Interviewer: The target is a Cyanovirin-N domain-containing protein from Trichophyton.

Target sequence: MSFHQSAQGVRLEDDHVLVAELRNDNGDYVTARLDLNSVLGNFNGNFSWGERDFSNSACNIRLQFDEAINLPILRATLTTSSGDQVARDVNLAERITNKNGCFELQ

Starting minibinder: SEAEVLQAMVDRMAREAAPEDKRDIRKYQRKYRNFLRALELGERRRALAIGENLIHVIKENLAGPMAERSRRQAQEFLARLEGQLEAVKAQ

Co-folded model of the target and the binder:
């Protein structure tokens, strides 16, 4: 199950740290952090799961949480190796889950 | 080496930055460190992307508000960084 359905206060810190209060198995909300640089990269202008350090070649990084679709969308301008700036997004709910109050990558 | 000069420049910028500029300049510092790491690891494509991104970000910040000391230091760092990146591209 994706994390956003059992989370509160979903936000980014320092452009690359996903932070939220996640509900654990006891029903308590606890603060959890996941450095997205540990799980997302920039592969020549595209977000790439399983790679790293996406924020090192990105700017205009923001997390948008559309109430209508209720999905945690990460948006950024990614820089290619040739210097092009490309706007991209990725749905964090695709691969990130809440396991007992901790973020886990699937 | 040019890497050592540029690292020292960005470290000094971060130490001397006014509070309103520190967040942006810490990003320069992190990006430059990771640029050098990518070069050391032979990850040329990644290094070029980081270097081009850092140049872009500094230019955007220079086009907006910035304390005069930070602006002067960023202009100097940018000029050297552009030269360093051109040298990497020529290899």

Designer: Every structure and binding outcome here is predicted by computation, not measured.

Interviewer: The binder's E52, in helix 3, rests against the target's G83. What's the verdict on E to Y at position 52?

Designer: Favourable: predicted binding improves, making this the best design so far. Y52 lies across the target's S81, S82 and G83. The broad aromatic ring probably covers these small residues better than a flexible, charged glutamate.

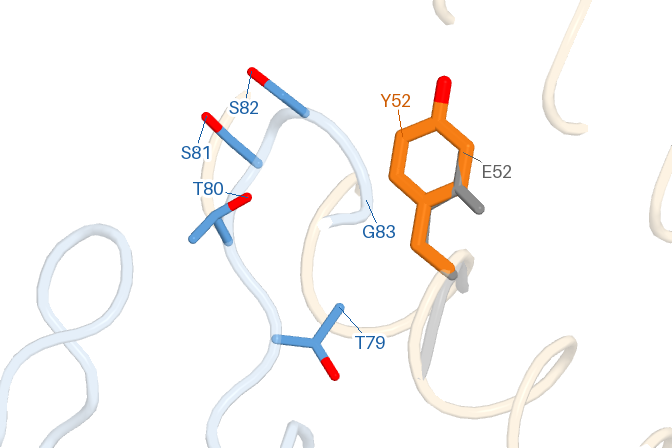
E to Y at position 52, with the old side chain gray, the new one orange and target residues T79 to G83 blue. Only one of the repeated predictions is pictured each time, with dashes for its possible hydrogen bonds; the discussion ignores those that don't recur across predictions.

Interviewer: The binder's Q7, in helix 1, has no lasting target contact. Verdict on Q to L at position 7?

Designer: Neutral in the prediction, so Q7 stays. Leucine doesn't engage the target either. The binder's R45 settles against the target's S81, without evident benefit.

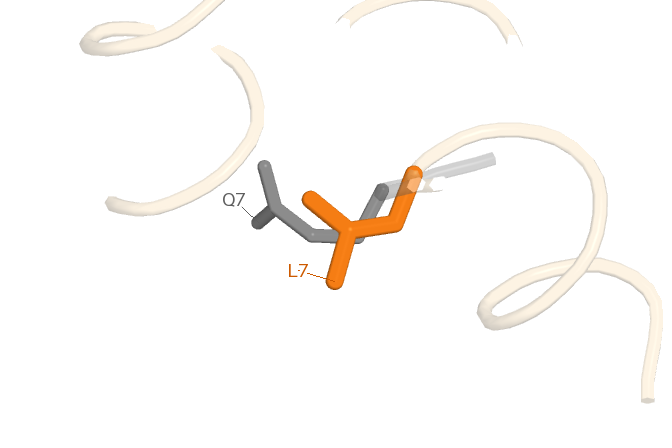
Q to L at position 7, with no target residue near enough to show.

Interviewer: In helix 3, the binder's N53 touches the target's S57, A58 and T79, and hydrogen-bonds to T79. Is predicted binding gained or reduced with N to S at position 53?

Designer: Reduced, so N53 stays. Serine still meets S57 and T79 but loses A58 and the hydrogen bond, probably because it is too short. A new bond from the binder's H56 to the target's G83 backbone doesn't compensate.

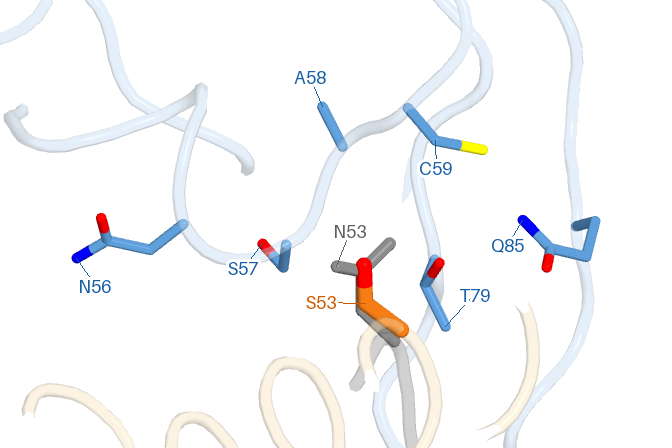
N to S at position 53, beside target residues S57, A58 and T79.

Interviewer: The binder's N34, in helix 2, touches and hydrogen-bonds to the target's N56, while N53 bonds to the target's T79. Rate N to H at position 34 with N to Q at position 53: helps, hurts, or neutral?

Designer: Hurts predicted binding badly, and both are dropped. The new side chains keep their neighbours but lose those hydrogen bonds. The binder's K27 also loses its salt bridge to the target's D15, and K31 its bonds to the target backbone at S55 and A58. The larger residues may upset a close polar fit, though neither can be blamed alone.

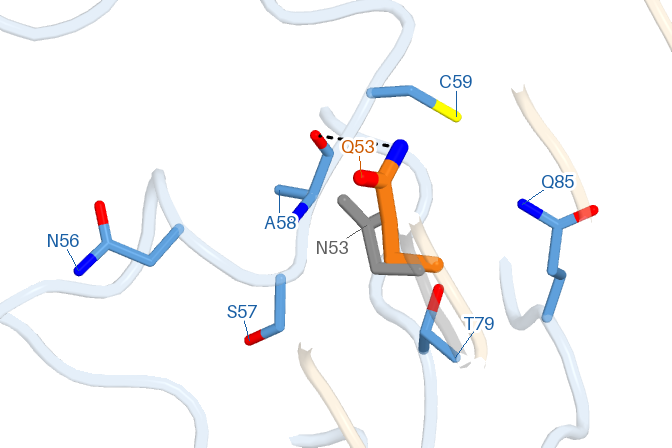
N to Q at position 53, near target residues S57, A58 and T79.

Interviewer: The binder's H56, in helix 3, leans on the target's Q85, while its Q84, in helix 4, has no stable contact. Will H to F at position 56 with Q to L at position 84 let the binder engage the target more strongly?

Designer: No, about as strongly in the model, so this mutant is set aside. F56 reaches the target's C59 as well as Q85, and L84 stays out of contact. Extra contact needn't bring a gain.

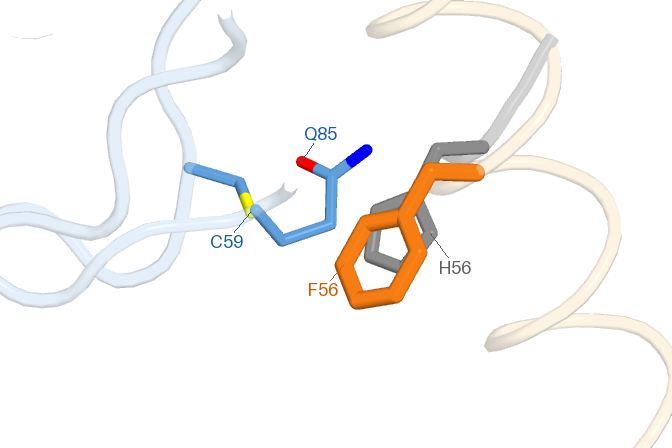
H to F at position 56, with target residues C59 and Q85.

Interviewer: The binder's loop residue E43 forms a salt bridge with the target's R52, and N53 bonds to the target's T79. What are E to D at position 43 and N to Y at position 53 likely to do to binding?

Designer: Likely diminish it, by the prediction, so neither is kept. D43 loses the bridge, plausibly through shorter reach. Y53 adds the target's C59 and trades the T79 bond for one to A58's backbone. The binder's R45 and H56 gain contacts, but K27 loses its bridge and K31 its bond to A58. Either replacement could be responsible.

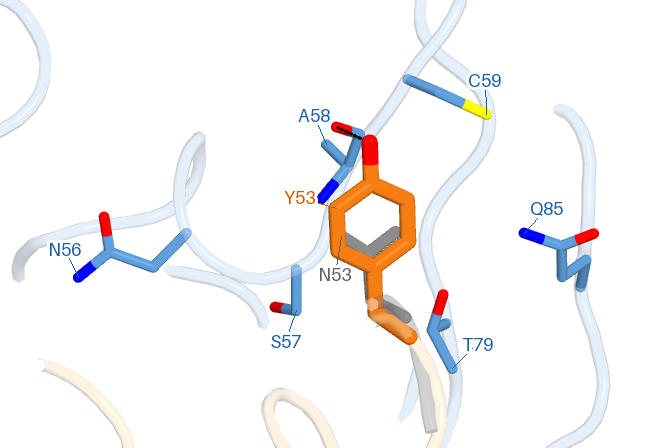
N to Y at position 53, among target residues S57, A58, C59 and T79.

Interviewer: The binder's A49, in helix 3, only grazes the target's S57 and T79 to S81, while E43 pairs with the target's R52. What's the verdict on E to Y at position 43 with A to L at position 49?

Designer: Unfavourable, with much weaker predicted binding, and both are discarded. Y43 has no lasting contact, while L49 presses on the target's T80 and S81. Losing the charge pair, crowding a space suited to alanine, or both could explain it.

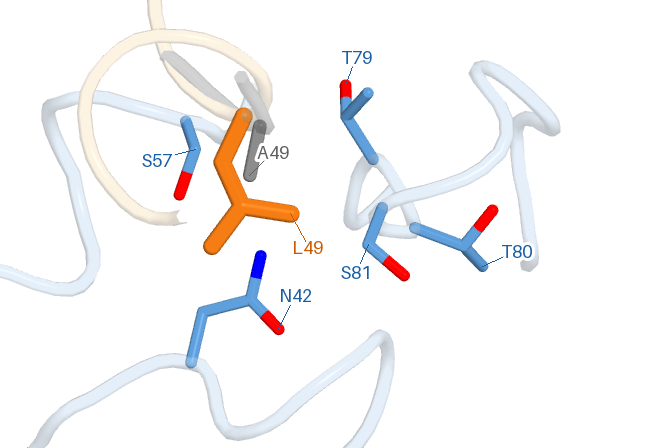
A to L at position 49, facing target residues S57, T79, T80 and S81.

Interviewer: The binder's L41, in helix 2, brushes the target's R52, and its I50, in helix 3, sits against the target's N56. Verdict on L to Q at position 41 with I to T at position 50?

Designer: Neutral, as modelled, so neither is adopted. Q41 hydrogen-bonds to R52 and T50 still touches N56, but the binder's K27 loses its salt bridge. Gains and losses may cancel.

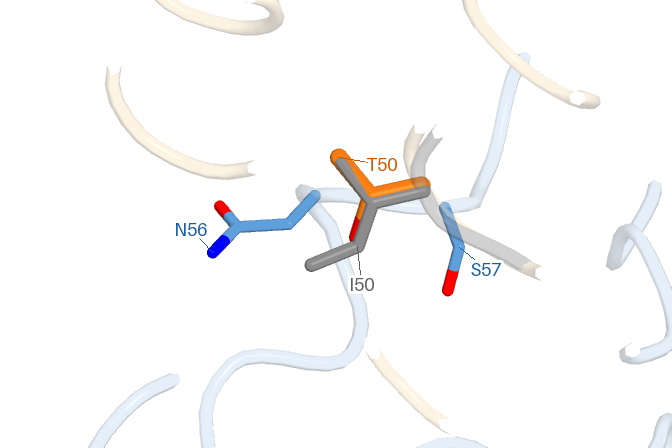
I to T at position 50, beside target residues N56 and S57.

Interviewer: The binder's K31, in helix 2, hydrogen-bonds to the target backbone at S55, N56 and A58, and N53 bonds to the target's T79. Is predicted binding gained or reduced with K to T at position 31 and N to V at position 53?

Designer: Reduced, so both originals stay. T31 hardly reaches N56, and V53 keeps its neighbours but has no polar group for T79. The missing hydrogen bonds probably matter, though the two effects can't be separated.

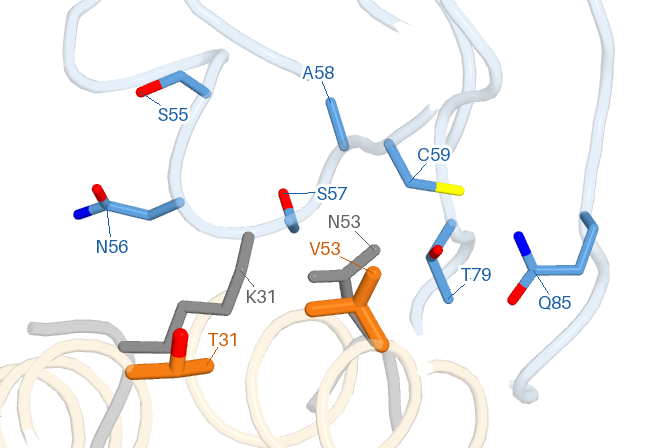
K to T at position 31 and N to V at position 53, with target residues S55 to C59 and T79.

Interviewer: The binder's L48, in helix 3, touches the target's S81, and K31 holds that same target backbone. Rate K to L at position 31 with L to V at position 48: helps, hurts, or neutral?

Designer: Hurts, with a large predicted loss, and neither is kept. V48 still meets S81. L31 touches the target's N56 but lacks lysine's amine for bonding to backbone oxygens. The binder's N53 swaps its T79 bond and A58 contact for a bond to N56's backbone, and K27's bridge goes. That suggests a disturbed polar network.

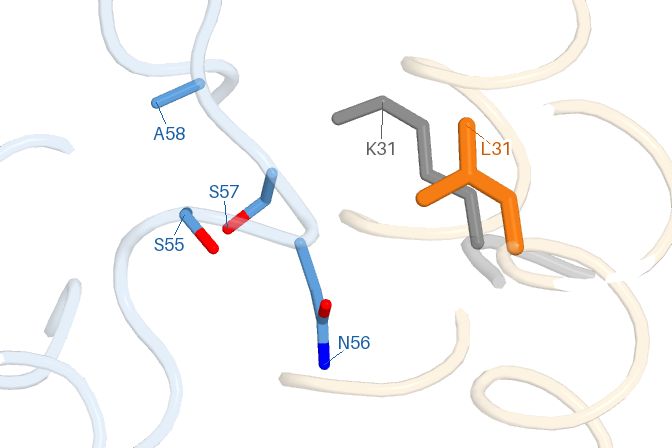
K to L at position 31, against target residues S55 to A58.

Interviewer: The binder's R23, in helix 2, has no stable contact, while N53 sits on the target's S57, A58 and T79. Will R to K at position 23 with N to M at position 53 let the binder engage the target more strongly?

Designer: No, far less strongly in the prediction, so both are dropped. K23 remains out of contact. M53 adds the target's C59 but loses the T79 bond, and K27's bridge disappears. Hydrophobic bulk seems a poor substitute for the amide, although this mutant doesn't isolate it.

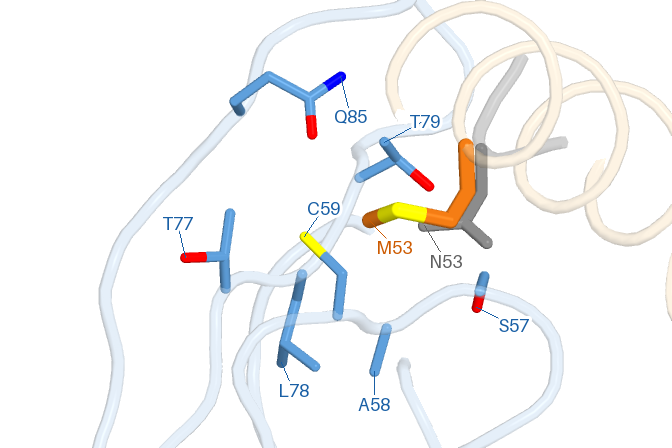
N to M at position 53, near target residues S57, A58, C59 and T79.

Interviewer: The binder's I50 rests on the target's N56. What's I to H at position 50 likely to do to binding?

Designer: Likely diminish it, according to the model, so I50 stays. H50 still touches N56, and the binder's R46 settles against the target's R52, but K27's bridge and K31's bond to the target's A58 are lost. The ring may fit awkwardly and shift helix 2.

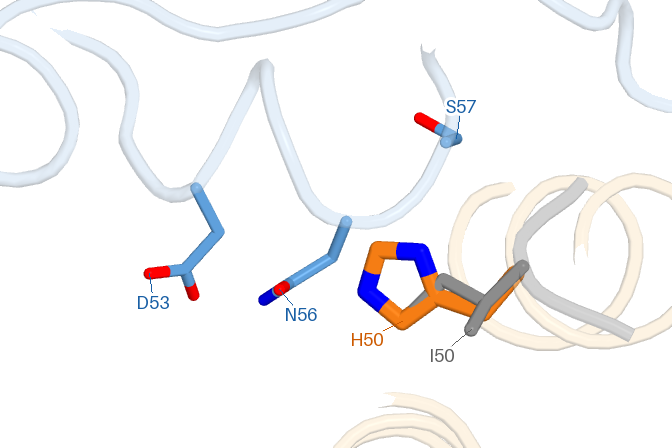
I to H at position 50, with target residues D53, N56 and S57.

Interviewer: The binder's D11, in helix 1, and L85, in helix 4, make no lasting target contact. What's the verdict on D to N at position 11 with L to F at position 85?

Designer: Favourable: computed binding improves, and both join Y52 in the best design so far. Neither new residue engages the target, so the contacts don't explain the gain.

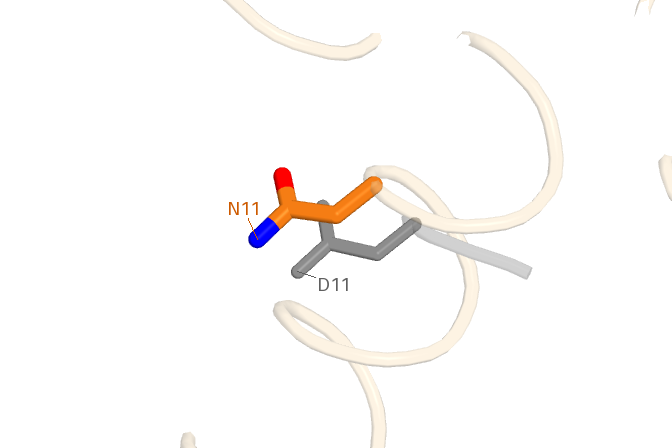
D to N at position 11, with no target residue close enough to draw.

Interviewer: The binder's N34 touches the target's N56, and its H56 the target's Q85. Verdict on N to G at position 34 with H to F at position 56?

Designer: Beneficial in the prediction, and both enter the best design so far. G34 only skims N56, while F56 spans the target's C59 and Q85. F56 made those contacts in an earlier neutral mutant, so it can't simply take the credit. Removing the side chain at 34 may ease the fit, or the combination may matter.

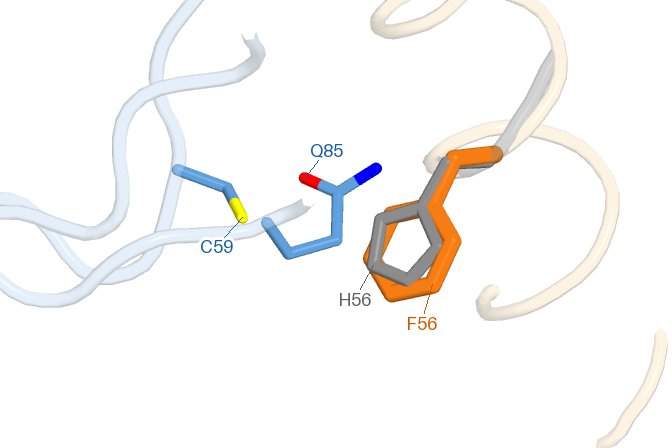
H to F at position 56, beside target residues C59 and Q85.

Interviewer: The binder's L41 grazes the target's R52, and Y52 covers the target's S81 to G83. Is predicted binding gained or reduced with L to A at position 41 and Y to Q at position 52?

Designer: Reduced, so neither is kept. A41 is out of contact. Q52 meets the target's T79 and G83 but leaves S81 and S82, and the binder's L48 also loses S81. This fits the ring being useful, though position 41 may contribute.

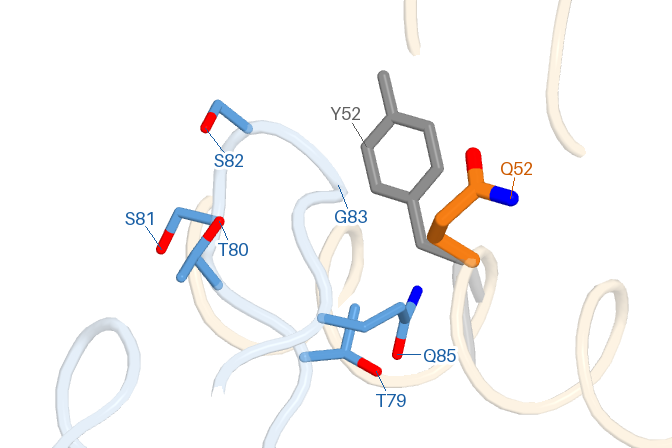
Y to Q at position 52, along target residues T79 to G83.

Interviewer: The binder's R46, in helix 3, touches the target's R52 and bonds to its backbone, putting two positive charges close together. Rate R to S at position 46: helps, hurts, or neutral?

Designer: Neutral for predicted binding, so R46 stays. Serine has no lasting contact, and relief from repulsion may offset the lost interactions.

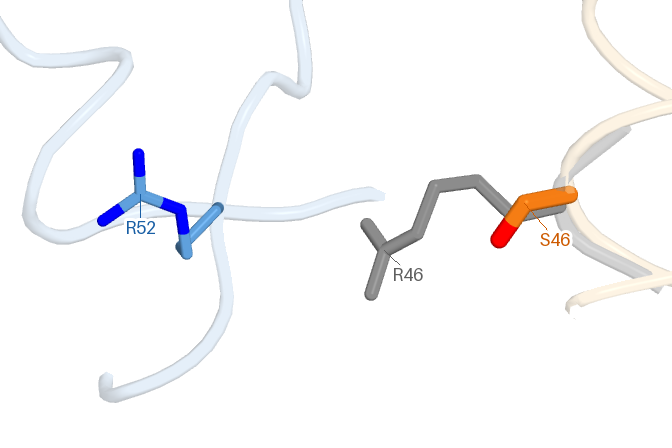
R to S at position 46, with target residue R52.

Interviewer: Which design is best overall?

Designer: The one carrying N11, G34, Y52, F56 and F85: SEAEVLQAMVNRMAREAAPEDKRDIRKYQRKYRGFLRALELGERRRALAIGYNLIFVIKENLAGPMAERSRRQAQEFLARLEGQFEAVKAQ

It is predicted to bind far better than the start, with a confidently modelled interface.

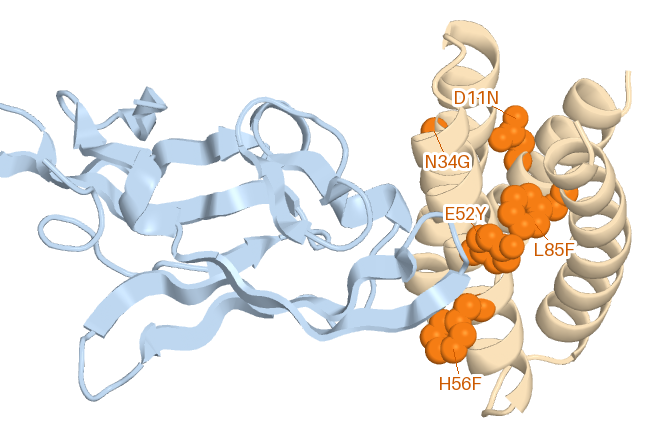
The whole final complex, with the target pale blue, the binder pale orange and side chains that differ from the start as orange spheres.

Interviewer: What does this target want from a binder?

Designer: The predictions favour well-fitted polar contacts around the target's S55 to A58 and T79. That means a long, amine-tipped lysine at binder position 31 and asparagine at 53. Every mutant altering either fared worse, though only serine at 53 was tested alone. In the final complex, the binder's R30 also bonds to the target's S55 and N56, while K27 and E43 pair with the target's D15 and R52.

They also favour tyrosine's ring at binder position 52, over the target's S81 to G83, with L48 alongside. The binder's G34 with F56, and N11 with F85, are supported only as pairs. Avoid histidine at 50, and be wary of losing E43 or enlarging A49, although that evidence comes from double replacements.